# Side-chain swaps in a minibinder against an actinomycete HIT family protein

The starting design is an 82-residue minibinder that lays the face of its β-sheet across loops of its target, a histidine triad (HIT) family protein from Actinomycetes. Structures and binding outcomes alike are computed, with no affinity measurements behind them.

Target sequence: MKHTPTRGCPFCGRIEAGDVEHTWHSTAGTVVAFTPHHPVVPGHLLFVPEVHVVDAADAPDVTALTMGRAAAYLAELGVDAHLIANVGPDADQTVFHLHIHLVPRVRGDGVTMPWTGQRREATA

Starting design: GAYVKRFEKEPPYFVIVVGLSEEKVKKALEENGIELGESIEVNNYVSKARKRSIAQIVIDKELENAKEYEEKIFEILKKLAQ

The predicted pose of the binder on its target:
């Protein structure tokens, strides 16, 4: 499968420059991983397919490959974490190259989810 | 419908337009005196599965008066998207 980098994409640029922390090749494609510029917690990684697709909804097979790689990595770490894809600007996507966040969690780290305040209110 | 979202708290500023072609976005900016290039760049992405064009206007953090440009660009594109 031929990969064509998208002009102006910072993740395509990082991949082409080899500015990544991990690389996995397979017959289904290549996935890389690297730390975002502003990690939310220690160990925060982005899992990114070498092929440029816009988001997790654009090419489900590429999403499956990328999420599977992130999950395999998490299994080796043995920690609790989030695996998150932001799809679209209203979900705060600002880089339009598919990426899966792996966000390690520890008790008390202050990280919240979109449903935390809404689902934790006591209504008993 | 077309809509515009801004990400403005710190440079680089982004203005994102969903639902309008790259050509229409660039034309509107140029007609309103915005000079496109390395300081104000338009990147275009197409979601084929969702049939959406996404234009991202990136305003270089080193551009003089970058915040004023962000505000002007947002207003131009918001009107375009109406």
């Amino acid at each position: 499968m031929k990969h064509t980098p998208t002009r102006g994409c910072p993740f395509c640029g990082r991949i082409e420059a080899g500015d990544v922390e991990h690389t996995w090749h397979s017959t289904a494609g290549t996935v890389v991983a690297f730390t975002p510029h502003h990690p939310v917690v220690p160990g925060h990684l982005l899992f990114v397919p070498e092929v440029h697709v816009v988001d997790a909804a654009d090419a489900p097979d590429v999403t499956a490959l990328t999420m599977g790689r992130a999950a395999a990595y998490l299994a080796e770490l043995g920690v609790d974490a989030h695996l998150i894809a932001n799809v679209g600007p209203d979900a705060d996507q600002t880089v339009f190259h598919l990426h899966i966040h792996l966000v390690p969690r520890v008790r008390g780290d202050g990280v919240t989810m979109p449903w935390t305040g809404q689902r934790r209110e006591a209504t008993a | 419908g077309a809509y515009v979202k801004r990400f403005e708290k710190e440079p680089p500023y982004f203005v994102i337009v969903v639902g309008l072609s790259e050509e229409k976005v660039k034309k509107a900016l140029e007609e309103n005196g915005i000079e496109l290039g390395e300081s104000i760049e338009v990147n275009n992405y197409v979601s084929k599965a969702r049939k959406r064009s996404i234009a991202q206007i990136v305003i270089d953090k080193e551009l003089e008066n970058a915040k004023e440009y962000e505000e002007k660009i947002f207003e131009i594109l918001k009107k375009l998207a109406q």

On the binder's first strand, Y3 rests on target D90, K5 touches target P89 and pairs with D90, and F7 lies against target D92 and T94. Binder I16 and V18 also meet target P89, while binder I16, Y45 and I54 gather around target F96. Binder Q56 hydrogen-bonds to the backbone of target T94, and the binder's K48–R50 loop meets target A57 and D58.

Each mutant is built on, and compared with, the best design so far, called the template.

## 1. E10Y

With E10Y, the binder is predicted to bind the target about as before. The loop glutamate has no persistent partner, whereas the tyrosine reaches target H38. Binder N43 also meets target G8, but binder A49 stops packing on target D58. These changes may offset one another, and the swap is not kept.

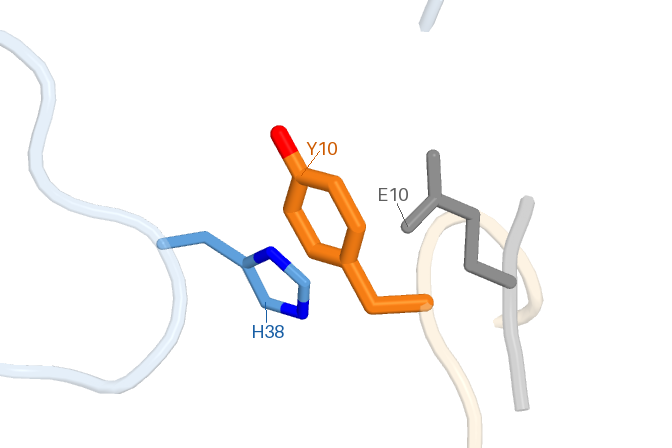
E10Y beside target H38, with the old binder overlaid on the new pose; close-ups show the old side chain in gray, the new in orange and target residues in blue. Each close-up shows one of several predicted models, with close polar atoms joined by dashes; some don't hold up in repeat predictions, and the text doesn't count them.

## 2. F7Y

If the binder takes on F7Y, its engagement with the target will likely be preserved. The ring keeps target T94 but leaves D92, which forms a salt bridge with binder K5 instead. The added hydroxyl seems tolerated in this polar neighborhood, and the template stays unchanged.

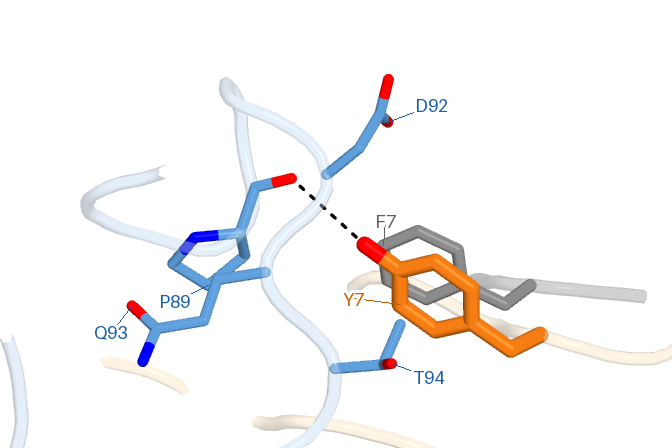
F7Y with target P89, D92, Q93 and T94.

## 3. Y45F

Assuming the binder acquires Y45F, the complex is expected to be more stable. Either ring, projecting from the third strand, contacts target T6, H52 and F96, so the site may simply prefer one without a hydroxyl, which is costly to shield from water. Target R7 also gains a salt bridge with binder E22 and a hydrogen bond with the backbone of binder V42, though it now lies near the like-charged binder K26. This mutant becomes the template.

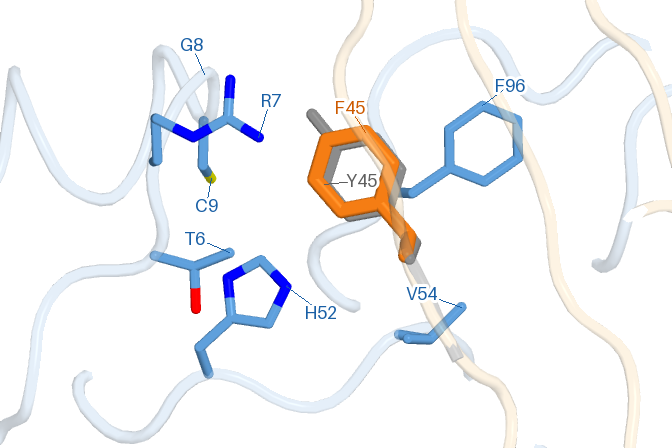
Y45F among target T6, R7, G8, H52 and F96.

## 4. F45Y and A49F

In this binder, F45Y with A49F reduces predicted binding. The mutant has no reliable pose, so its contacts are unknown. One swap restores the hydroxyl, and the other adds bulk to a loop where alanine sits against target D58 and hydrogen-bonds to it through the backbone. Either could contribute, and neither is kept.

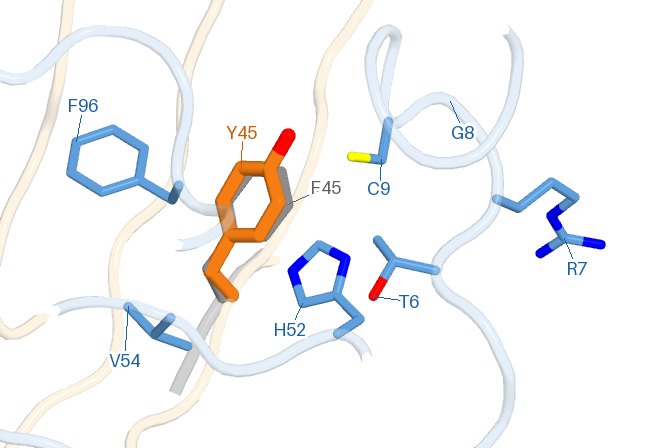
F45Y with target T6, H52, V54 and F96.

## 5. S47P

If S47P goes ahead, the template is predicted to remain the better binder. The serine only grazes target V54, D55 and D58, and the proline mutant cannot be placed with confidence. Proline lacks an amide hydrogen and restricts the backbone, so it may distort the third strand or the adjoining loop.

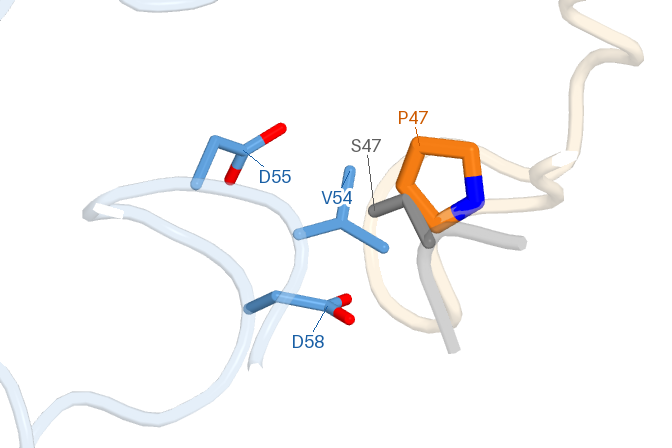
S47P near target V54, D55 and D58.

## 6. F7T

Under F7T, predicted affinity falls sharply, and the template stands. The ring that lay against target D92 and T94 gives way to a short, branched side chain. With no dependable pose for the mutant, the contacts cannot show why the penalty is so large.

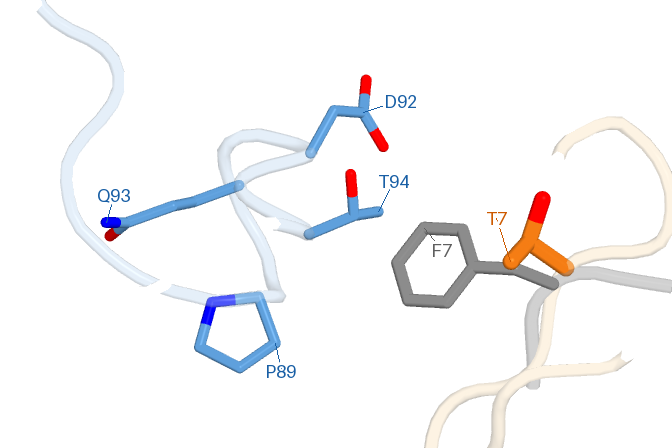
F7T near target P89, D92, Q93 and T94, with the mutant overlaid on the template's pose.

## 7. F45H

Carrying F45H, the binder is expected to bind the target less readily. No trustworthy pose emerges. Histidine is smaller and more polar than phenylalanine and, like tyrosine, probably suits the patch formed by target T6, H52 and F96 less well. F45 stays.

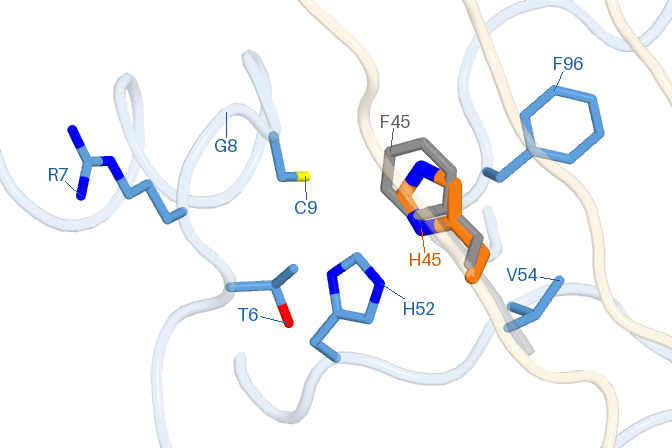
F45H among target T6, H52, V54 and F96.

## 8. V42T

If the binder takes on V42T, its engagement will likely be about the same. The third-strand backbone hydrogen bond to target R7 fades to a glancing contact, but binder K26 also no longer sits close to that arginine. Relief of repulsion may balance the lost bond. The swap is set aside.

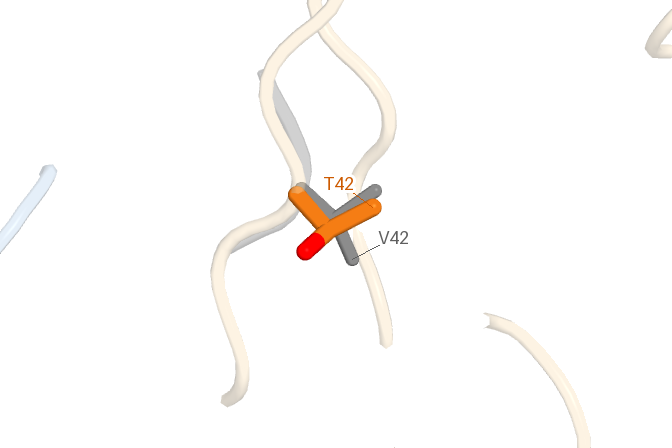
V42T, with no target residue close enough to draw.

## 9. E30K and F45Y

Assuming the binder acquires E30K and F45Y, the modelled complex is less stable. Its pose is uncertain. E30K reverses a charge on the first helix, at a position without lasting target contact. F45Y undoes an earlier gain and is the likelier cause, but the pair does not separate the effects. Both are dropped.

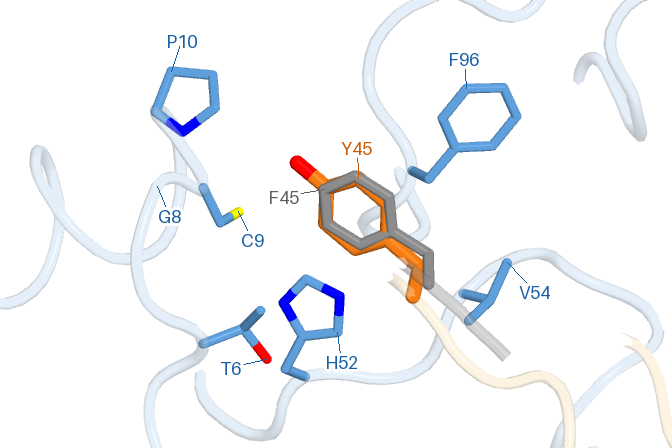
F45Y with target T6, G8, H52 and F96.

## 10. F7N

In this binder, F7N leaves predicted binding essentially unaltered. Asparagine makes no sustained target contact, while binder F14 now packs against target T94, perhaps compensating. A ring at binder position 7 thus appears dispensable, and its removal alone does not explain the threonine result. The template retains F7.

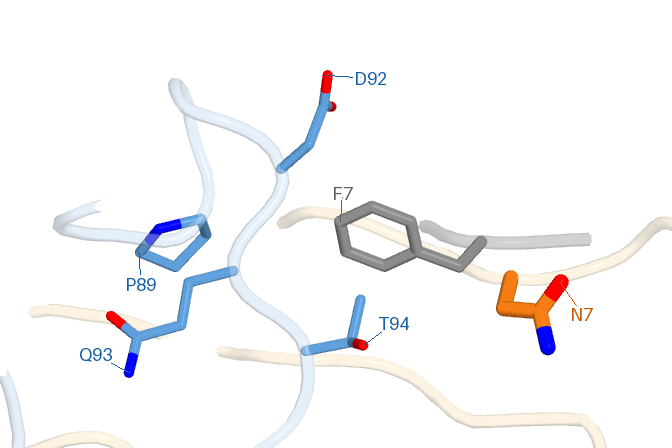
F7N near target P89, D92, Q93 and T94.

## 11. K5Q and F45Y

If K5Q and F45Y go ahead, the template is expected to remain the stronger binder. The mutant's position on the target is unresolved. K5Q removes a positive charge from a residue that lies on target P89, near acidic D90, but its effect cannot be separated from that of the restored hydroxyl.

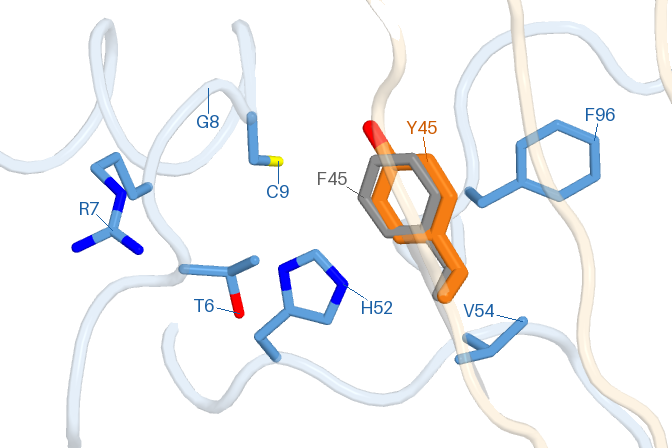
F45Y beside target T6, R7, H52 and F96.

## 12. Q56K

Under Q56K, computed affinity moves upward. On the fourth strand, lysine keeps the hydrogen bond that glutamine made to the backbone of target T94, and binder S47 gains one to target D58. A charged donor may suit the backbone carbonyl better, particularly on a loop carrying aspartates. This mutant becomes the template.

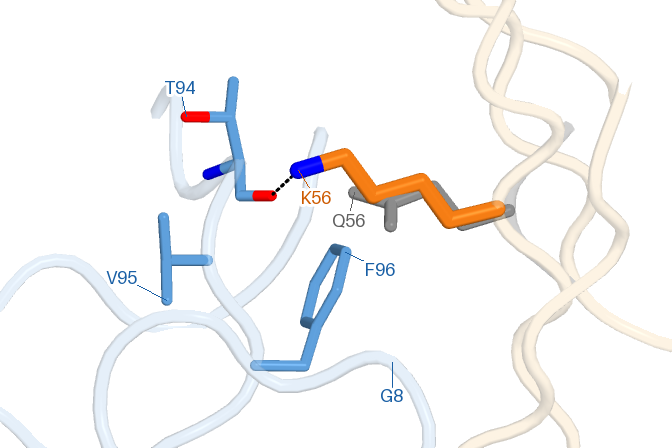
Q56K with target G8, T94, V95 and F96.

## 13. Y3F and V42E

With Y3F and V42E, the binder is predicted to bind much as before. F3 packs against target D90, which the template's tyrosine only brushes, and binder R50 meets target A57. E42 forms no salt bridge with target R7, and the backbone hydrogen bond there is lost. Gains and losses may cancel, and neither swap is kept.

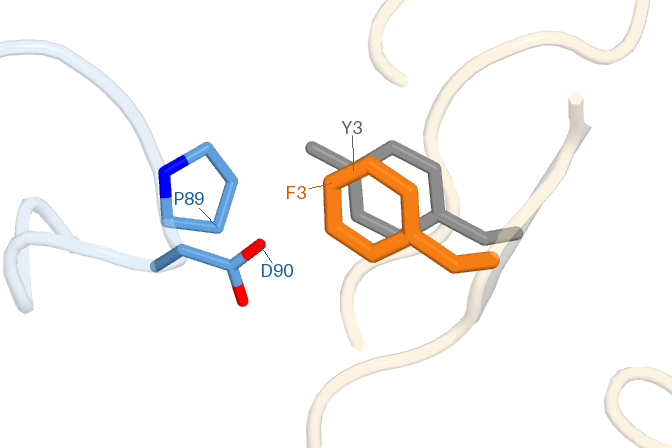
Y3F beside target P89 and D90.

## 14. N43Y

If the binder takes on N43Y, its engagement will likely be preserved. The third-strand asparagine hydrogen-bonds to target R7 and touches G8, whereas tyrosine packs against both. Binder Y3 and R50 also settle against target D90 and A57, respectively. Trading the bond for packing seems roughly even, so the template is unchanged.

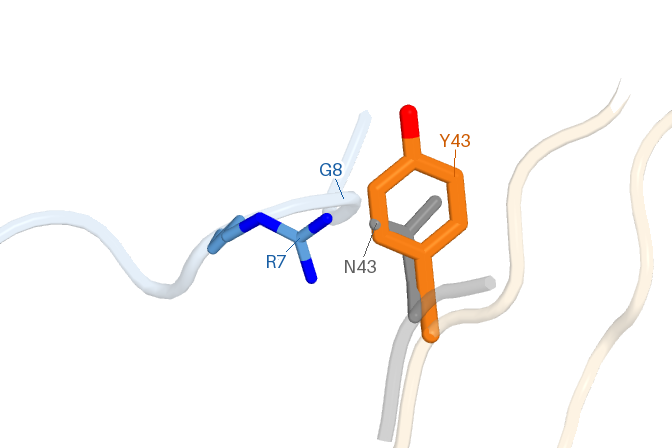
N43Y beside target R7 and G8.

## 15. N43Y and S47A

Assuming the binder acquires N43Y and S47A, the complex is predicted to be more stable. Y43 again lies on target R7 and G8, and binder Y3 on target D90. A47 gives up the serine's hydrogen bond to target D58 and only skims V54, D55 and D58. Since N43Y alone is neutral, S47A makes the difference in this background, possibly because a small nonpolar group is easier to shield from water. Both swaps enter the template.

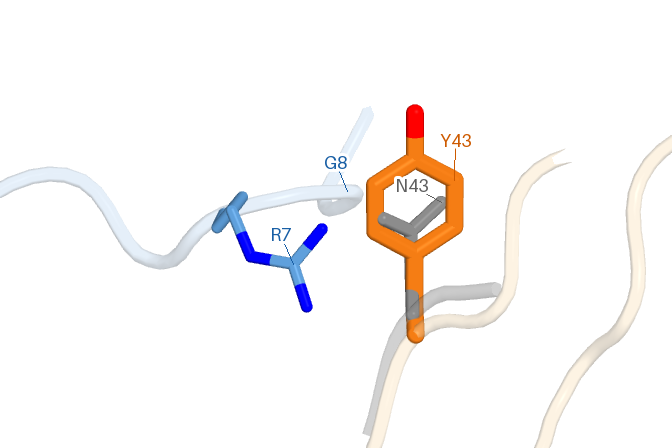
N43Y with target R7 and G8.

## 16. P12K

In this binder, P12K boosts predicted binding. Neither residue, on the second strand, holds a target contact. Elsewhere, binder F7 gains packing on target P89 and D92, and binder K56 on target F96. The benefit is probably indirect, perhaps from a less constrained backbone or added positive charge. The swap is carried forward.

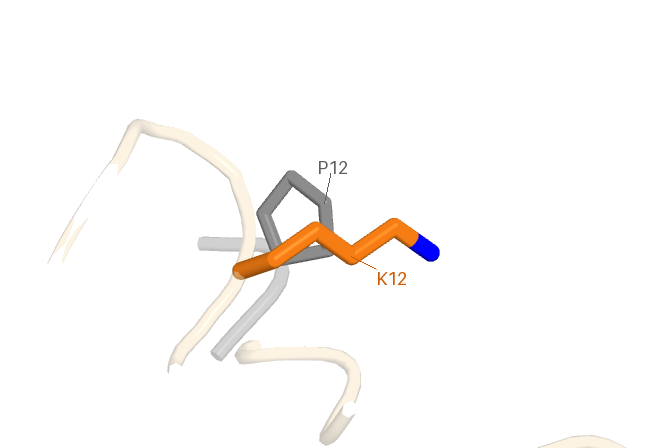
P12K, with no target residue near enough to show.

## 17. E10G

If E10G goes ahead, the template is predicted to be the better binder by a wide margin. The glutamate merely brushes target H38, and glycine has no stable contact. Binder V17 gains target F96, but binder Y3 loses target D90 and binder F7 loses target P89 and D92. Since tyrosine was tolerated here, glycine's flexibility may be the problem, loosening the loop and the preceding strand. E10 stays.

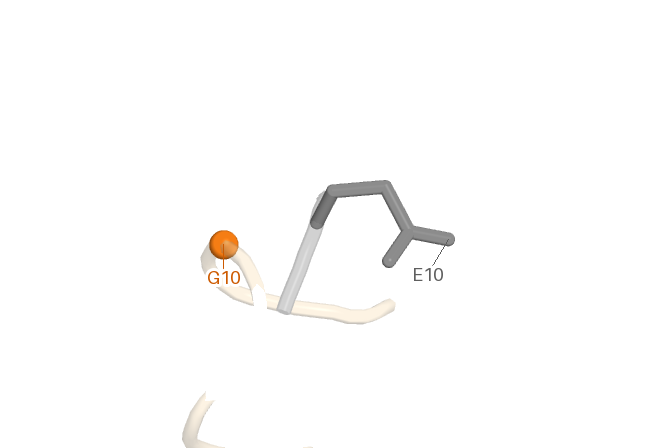
E10G, with no target residue within drawing range.

## The final design and what the target favors

The best design overall is mutant 16, which carries P12K, N43Y, Y45F, S47A and Q56K. Its interface is confidently modelled, and its predicted binding is far better than that of the starting design.

Final design: GAYVKRFEKEPKYFVIVVGLSEEKVKKALEENGIELGESIEVYNFVAKARKRSIAKIVIDKELENAKEYEEKIFEILKKLAQ

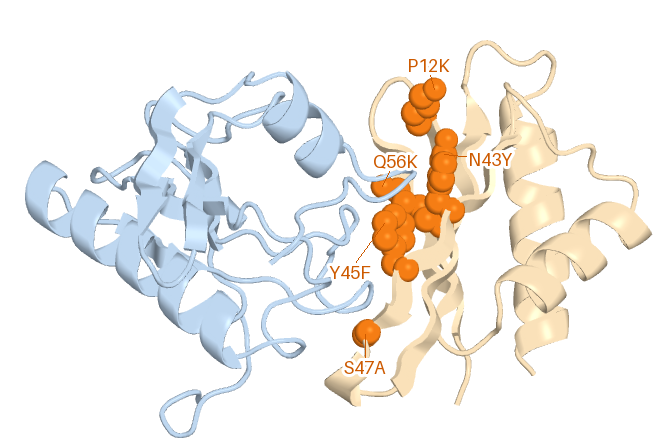
The final complex, with the target in pale blue, the binder in pale orange and side chains that differ from the start as orange spheres.

The predictions favor a nonpolar core around target F96 and P89. Binder F45 covers target T6, G8, H52 and F96, supported by binder I16 and I54 on F96 and by I16 and V18 on P89. At position 45, phenylalanine does better than tyrosine or histidine. Binder F7 and F14 lie against target T94, while lysine is preferred to glutamine at binder position 56 for bonding to the T94 backbone.

Around this core, the modelled interface pairs opposite charges: binder K5 with target D90, binder R50 with target D55 and binder E22 with target R7. The backbone of binder K48 and A49 holds target D58. These contacts are not tested in isolation. Alanine at binder position 47 is favored alongside Y43, which covers target R7 and G8, and lysine beats proline at position 12 without touching the target.

The predictions argue against polar rings at binder position 45, proline at 47, glycine at 10 and threonine at 7, although position 7 accepts tyrosine or asparagine.